Scientist: The target is an IscR-family DNA-binding transcriptional regulator from Eubacterium, possibly just one domain: MTGEFIVAVHSLVYLKHHDYKVSSEELADNVCTNPARIRKVMGKLCKAKLVVGHAGVVGGYELADPSGEITLLSIFDAVGSHVIKQPWRSGDVDKDCQISSGIAAVMDKMFEGMDQECRQYLAKITISMVENQLFEATNNQ

The starting design is a 63-residue minibinder: SWLNRLQEGMESLQEAADNLMDAAEKFASGSGSSSSDVEKAMKNFEKKAKAFLKILRDDFEDS

Predicted starting complex, target first:
């Protein structure tokens, strides 16, 4: 789901910009989504060790390494995104091997090539670079 | 706004890919798509792919 990637990037930039543990409610307000969706995305980011979640009454999220550089590629992988989702190949063994191998092979190669090219660019972009663009308009005096 | 353009680009590209997959499957099965339908869908996919890569490449390399 492409929306989870964008929510993740926005949330991590927000966490990087602020020096405190941020609740799912505050992240949801900033990203313009609901707290349940934030918690789902943050769970994936915690699994990837990009975020640390704190349970309890005064819970919240923070970056696992506040001084570290997080690439958009690492976020993309953490949320399990692909540039193009292929329904006939959604994790199961492909039972439609009877689809014309010529057309399917061409489409697979096109989609894989697009995915690889996108990943090369995502590896060059960090959340620090995104933060600078989002807040640079307010700081550019 | 770059993130909004990126999201819109990803959504447009996915829609074009879905349409291409649908046209190709119908053509391969003989159920109503022509080779012209597949060609149109492929051209649209290429257009959306170029637009998406431009967001990634030019908007961050122009600094």
């Amino acid at each position: 789901m492409t929306g989870e990637f964008i929510v993740a990037v926005h949330s991590l930039v927000y966490l990087k910009h602020h020096d405190y543990k941020v609740s799912s409610e505050e992240l949801a307000d900033n990203v313009c989504t609901n707290p349940a969706r934030i918690r789902k995305v943050m769970g994936k980011l915690c699994k990837a060790k990009l975020v640390v979640g704190h349970a309890g009454v005064v819970g919240g999220y923070e970056l696992a390494d506040p001084s570290g550089e997080i690439t958009l590629l690492s976020i993309f992988d953490a949320v399990g995104s692909h540039v193009i989702k292929q329904p006939w190949r959604s994790g199961d063994v492909d039972k439609d091997c009877q689809i014309s191998s010529g057309i399917a092979a061409v489409m697979d190669k096109m989609f894989e090539g697009m995915d690889q090219e996108c990943r090369q660019y995502l590896a060059k972009i960090t959340i620090s670079m995104v933060e600078n663009q989002l807040f640079e308009a307010t700081n550019n005096q | 706004s770059w993130l909004n353009r990126l999201q819109e680009g990803m959504e447009s590209l996915q829609e074009a890919a879905d349409n291409l997959m649908d046209a190709a499957e119908k053509f391969a099965s003989g159920s109503g798509s022509s080779s012209s339908d597949v060609e149109k869908a492929m051209k649209n996919f290429e257009k959306k792919a170029k637009a998406f890569l431009k967001i990634l490449r030019d908007d961050f390399e122009d600094s």

Where do they meet?

Colleague: The binder's two helices lie along a largely hydrophobic, mostly helical surface, including target I6, V9, M107, M110, F111, M114, Y121 and V130, with loop residues I84 and K85 alongside. All structures and outcomes here are computed, and no affinity is measured. Each variant is compared with the reference, the best design so far.

Scientist: Binder Q7, in the first helix, rests against target I6. What does Q7->M do?

Colleague: Predicted affinity is lower. Methionine still touches I6, while elsewhere binder R57 gains a hydrogen bond to target Y121 and binder M21 loses target F111. The contacts give no clear cause.

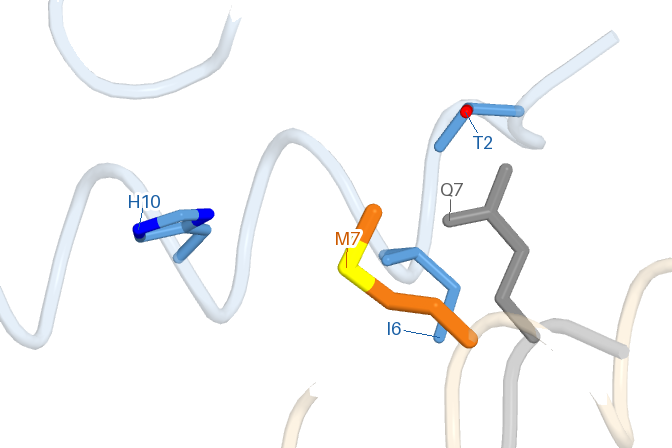
Q7->M near target T2, I6 and H10, with the old side chain gray, the new one orange and target residues blue. Dashes in these pictures mark polar contacts in a single prediction; the text counts only contacts that most of the models share.

Scientist: And Q7->L, putting leucine beside that same I6?

Colleague: Computed binding drops sharply, and the binder has no reliable placement. A hydrophobic neighbor apparently does not guarantee that a hydrophobic replacement will suit.

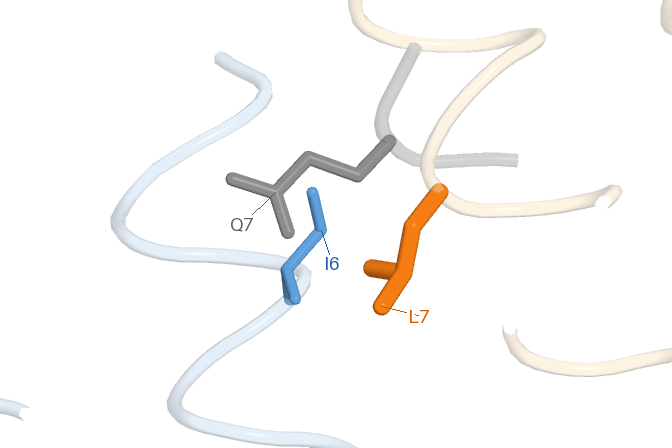
Q7->L with target I6.

Scientist: Binder M10 touches target T2 and F5, L13 touches M114, and R57 touches Y121. What about M10->T + L13->V + R57->F?

Colleague: This is expected to reduce affinity greatly, with no dependable complex to inspect. Threonine and valine are shorter and less favorable in helices, which may matter, but no single mutation can be blamed.

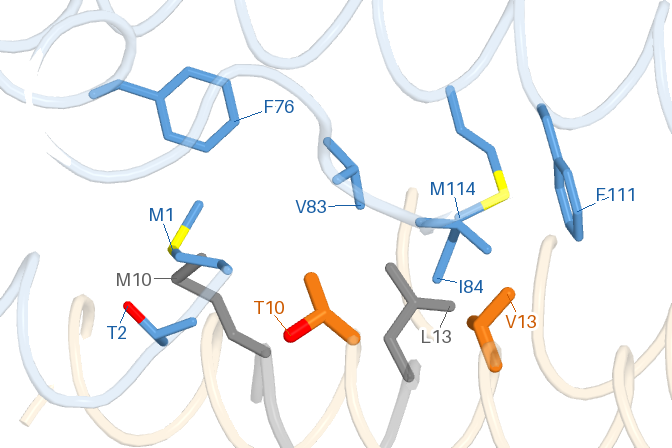
M10->T and L13->V with target residues including T2, I84, F111 and M114.

Scientist: Binder L3, early in the first helix, contacts target V9, H10 and V130. How does L3->F fare?

Colleague: Predicted affinity is higher, and this becomes the reference. Phenylalanine keeps V9 and H10 and reaches I6 and L134, while binder W2 shifts from target L72 and I125 onto V130. The broader ring probably fills this mostly nonpolar patch better.

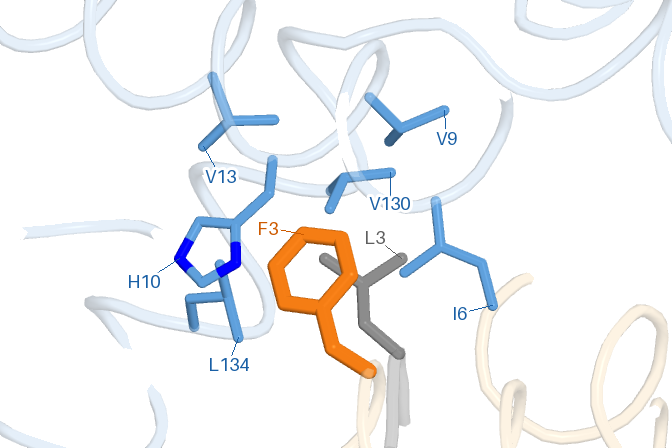
L3->F among target I6, V9, H10, V13, V130 and L134.

Scientist: Binder E61, late in the second helix, has no lasting target contact. What happens with E61->F?

Colleague: Computed binding goes down. The ring finds no steady partner either, and binder Q7 loses target I6. Exposing a nonpolar group where a charge sat may be unfavorable.

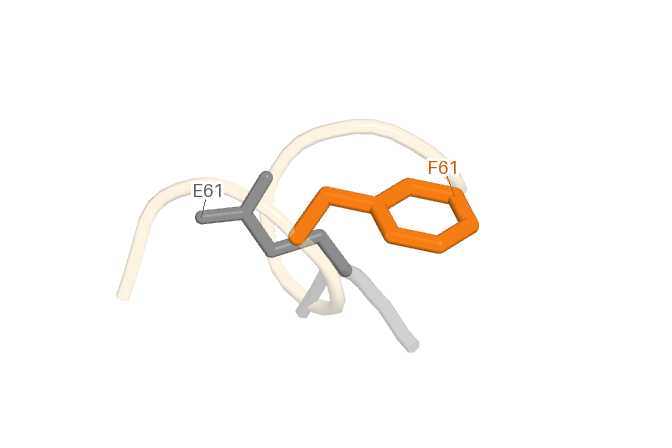
E61->F, with no target residue close enough to draw.

Scientist: Binder E11, in the first helix, also lacks a steady partner. And E11->D?

Colleague: It is predicted to be tolerated, with little change, so the reference stays. Aspartate keeps the charge and likewise stays clear of the target.

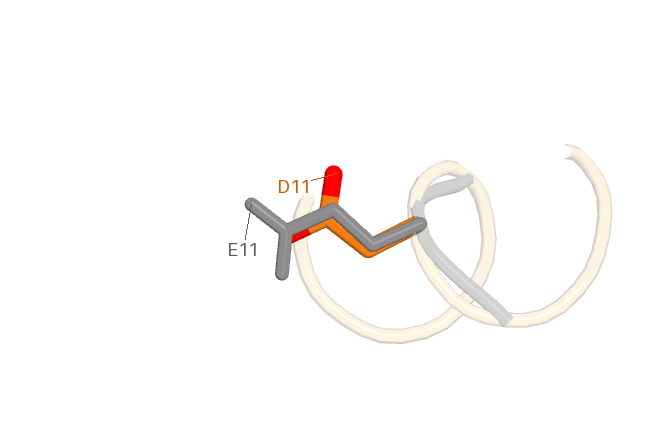
E11->D, with no target residue within drawing range.

Scientist: Binder L13 now touches target I84, F45 meets I84, M110 and F111, and D59 has a backbone hydrogen bond to Q133. What of L13->V + F45->M + D59->T?

Colleague: The combination is predicted to be severely damaging, and the binding arrangement becomes uncertain. Shrinking both residues beside target I84 could loosen the center, though their effects cannot be separated from the threonine's.

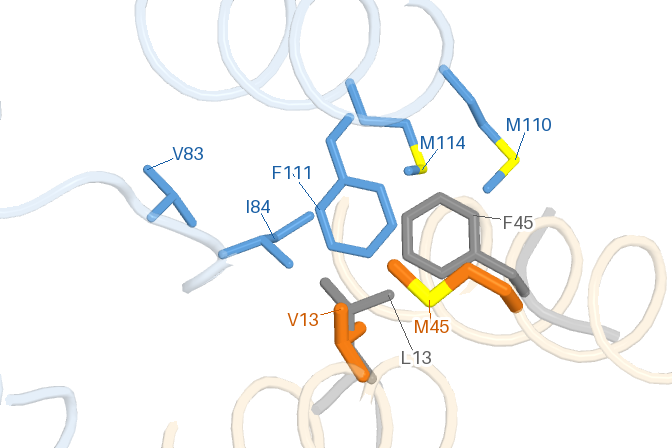
F45->M and L13->V near target V83, I84, M110, F111 and M114.

Scientist: Back at binder Q7, against target I6, what does Q7->A give?

Colleague: Much lower predicted affinity. Alanine only grazes I6. Since the longer methionine and leucine also lose ground, reach cannot be the whole explanation. Glutamine's combination of length and a polar tip may suit this spot.

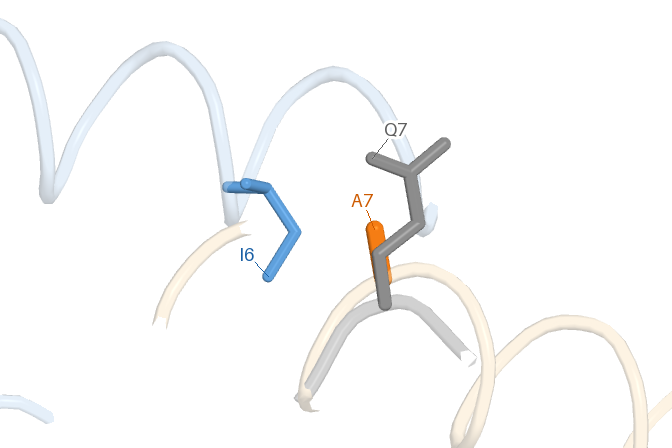
Q7->A beside target I6.

Scientist: What about D59->I alone, at the binder residue whose backbone bonds to target Q133?

Colleague: It is expected to reduce affinity. Isoleucine reaches target I125, but the hydrogen bond disappears and binder F60 loses target V130 and Q133. Branching close to the backbone may sit awkwardly at this helix end.

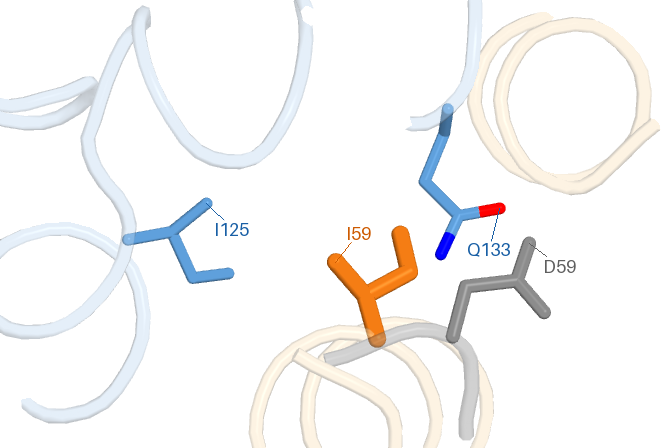
D59->I with target I125 and Q133.

Scientist: Binder Q14 touches target K85 and hydrogen-bonds to its backbone, M42 contacts V106 and M110, and F52 contacts M1 and M114. How about Q14->F + M42->V + F52->I?

Colleague: Computed binding falls steeply, leaving no trustworthy pose. Phenylalanine cannot make glutamine's side-chain hydrogen bond, and the other replacements shorten hydrophobic side chains. Any of these could contribute.

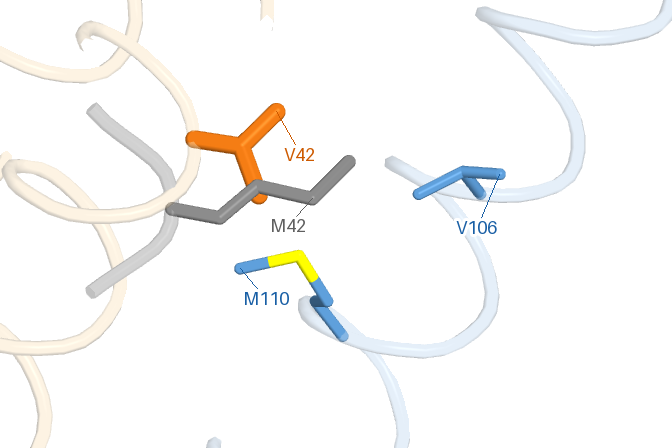
M42->V near target V106 and M110.

Scientist: Binder E25 has no steady contact, A49 touches target M114, and D59 has its backbone bond to Q133. What does E25->R + A49->G + D59->L do?

Colleague: Together they are predicted to be advantageous, and all three enter the reference. Arginine brushes target W88, V93 and I99, glycine hardly reaches M114, and leucine settles against I125, V130 and Q133. Leucine may fit this largely nonpolar patch better than isoleucine does, but nothing isolates its contribution.

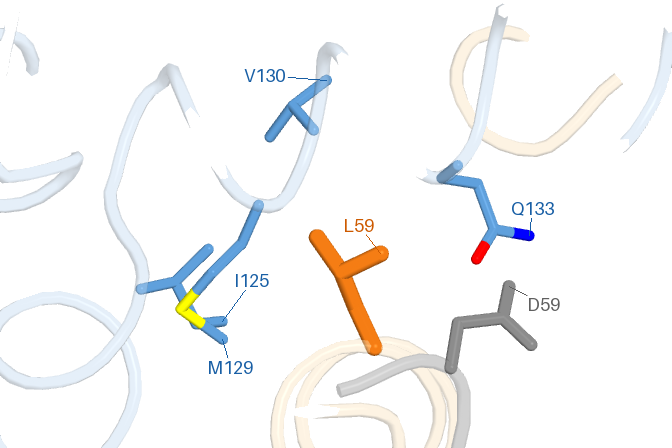
D59->L among target I125, M129, V130 and Q133.

Scientist: Binder F45, in the second helix, now contacts target I84, M110, F111 and M114. What about F45->L?

Colleague: Predicted affinity is far lower. Leucine keeps the others but loses I84, while binder L13 loses target V83 and M114, and binder M21 loses target F111. The full ring probably spans this hydrophobic center and supports neighboring contacts.

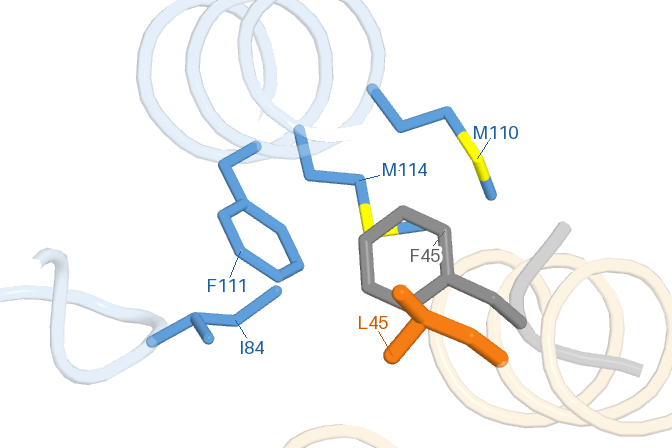
F45->L with target I84, M110, F111 and M114.

Scientist: Further along, binder L56 nestles against target C118, Y121, L122 and I125. And L56->M?

Colleague: Computed binding goes down. Methionine retains Y121 and L122 but gives up C118 and I125. Leucine's forked end seems to fill this hollow better than an unbranched chain.

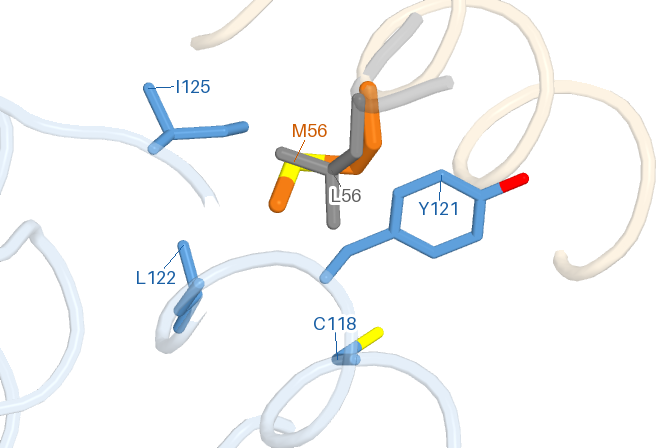
L56->M among target C118, Y121, L122 and I125.

Scientist: Binder F27, late in the first helix, leans on target I103. What does F27->Y change?

Colleague: Predicted affinity is essentially unchanged, and the mutation is not kept. Tyrosine preserves the I103 contact, so there appears to be room for its hydroxyl.

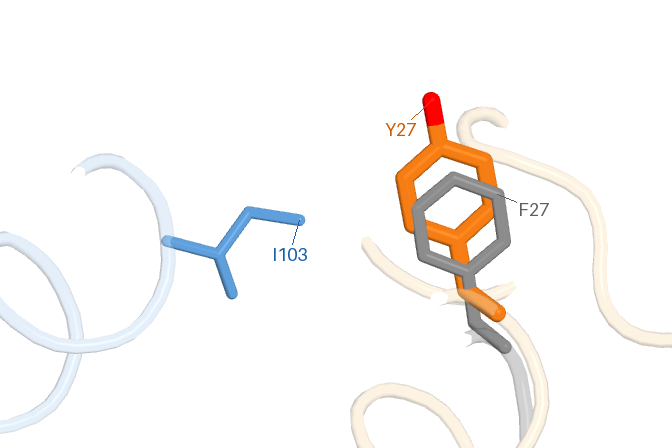
F27->Y beside target I103.

Scientist: Binder W2 currently touches target V130. How does W2->M fare?

Colleague: It is expected to enhance affinity and joins the reference. Methionine contacts V130, Q133 and L134, perhaps because a flexible chain settles in more easily than a bulky ring. Binder L59 gains a backbone bond to target Q133, and binder Q14 moves its hydrogen bond from the backbone of target K85 to that of H82.

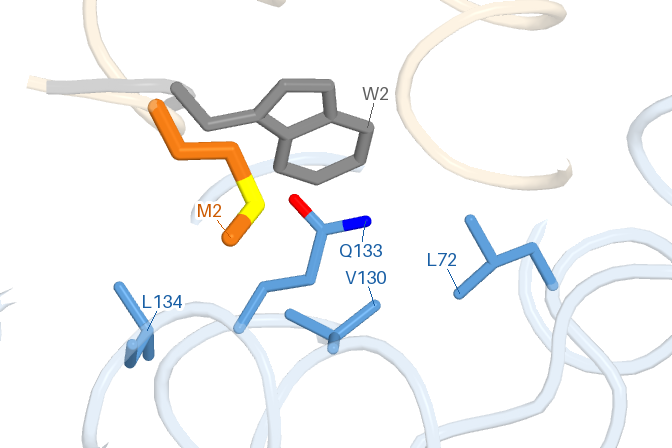
W2->M with target L72, V130, Q133 and L134.

Scientist: Binder F3 contacts target I6, V9, H10, V130 and L134. M10 meets M1 and F5, and L53 meets M114, E117, C118 and Y121. What about F3->T + M10->F + L53->H?

Colleague: Predicted affinity is much lower, and no convincing complex emerges. Making two well-surrounded hydrophobic positions more polar is a plausible cause, but the new ring at position 10 could also interfere.

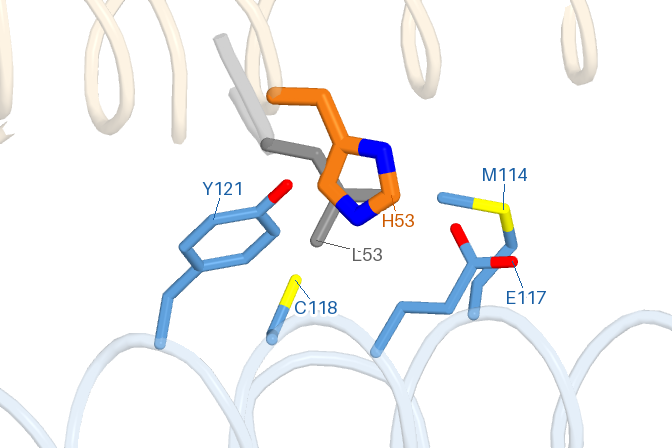
L53->H near target M114, E117, C118 and Y121.

Scientist: Binder F52, in the second helix, now touches target C118. And F52->D?

Colleague: That is predicted to be strongly damaging. Aspartate makes no lasting contact, binder M2 loses target V130 and L134, and binder M10 loses target F5. Those distant losses suggest that the ring helps seat the whole binder, which a small charged group cannot do.

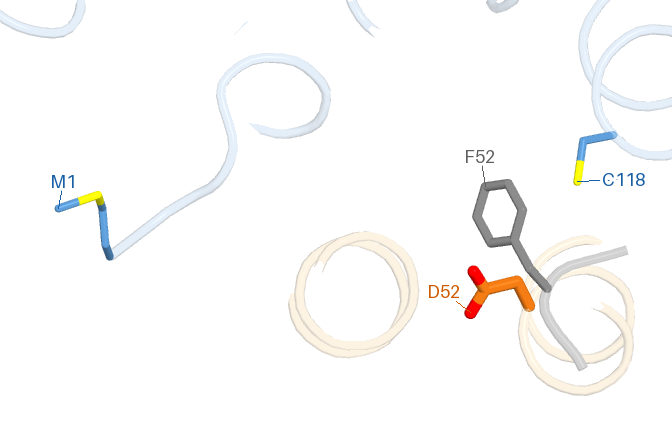
F52->D with target M1 and C118.

Scientist: What does L53->Y do to the binder's contact with target M114, E117, C118 and Y121?

Colleague: Computed binding goes down a long way, although tyrosine keeps all those partners. Binder L59 loses target I125 and V130, so the larger ring may displace the end of the helix. Keeping the same neighbors need not mean keeping the fit.

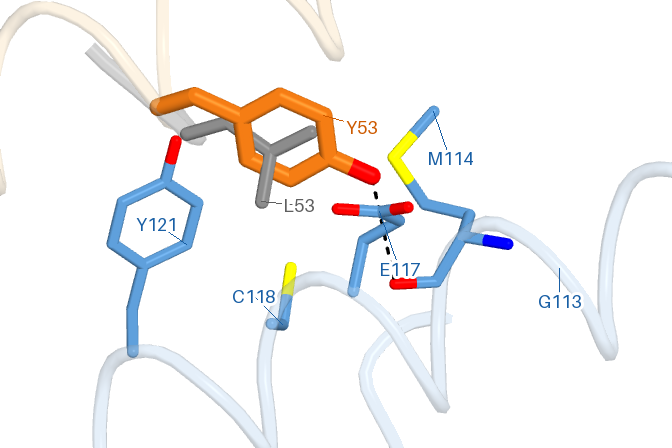
L53->Y among target G113, M114, E117, C118 and Y121.

Scientist: Binder D58 just skims target Q133. What about D58->E?

Colleague: It is predicted to be tolerated, with no clear gain, and is not adopted. Glutamate has no steady partner, and binder L59 loses its backbone bond to Q133, apparently at little cost.

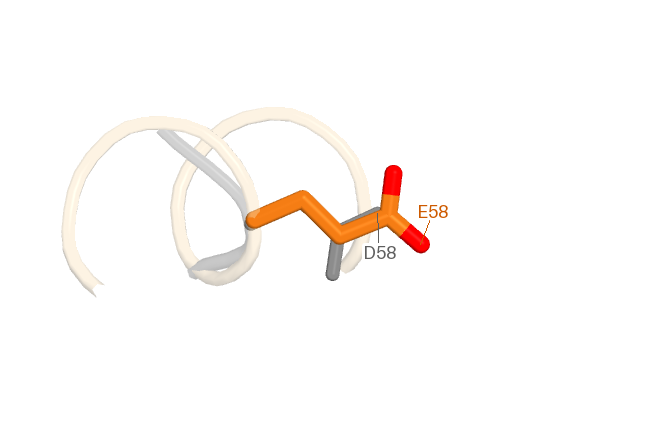
D58->E, with no target residue near enough to show.

Scientist: Which design comes out best overall?

Colleague: The one carrying W2->M + L3->F + E25->R + A49->G + D59->L. Its modelled interface is confident, and its predicted affinity is far higher than the starting design's.

Its sequence is: SMFNRLQEGMESLQEAADNLMDAARKFASGSGSSSSDVEKAMKNFEKKGKAFLKILRDLFEDS

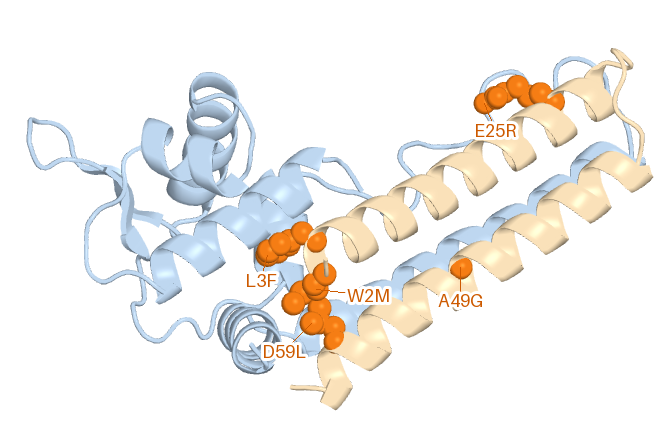
The whole final complex, with the target pale blue, the binder pale orange and side chains that differ from the start as orange spheres.

Scientist: So what does this target want from a binder?

Colleague: The predictions favor hydrophobic side chains matched closely to each patch. At one end, they prefer a flexible methionine at binder position 2, against target V130 and L134, and phenylalanine at position 3, spanning target I6, V9, H10 and L134. Along the second helix, they favor aromatic F45 over target I84, M110, F111 and M114, aromatic F52 beside target C118, and leucines at 53 and 56 around target C118 and Y121.

Binder L59 against target I125 and V130, and R25, which bonds to target W88's backbone in the final model, are supported only as a set with G49. Glutamine is preferred at binder position 7, and binder Q14 offers a hydrogen bond to the target's loop, though it is never varied alone.

Conservative changes at binder positions 11, 27 and 58 look neutral. The predictions argue against shrinking F45, putting aspartate at 52, enlarging L53 to tyrosine, swapping L56 for methionine, placing isoleucine at 59, or adding a ring at 61, where it has no target surface to meet.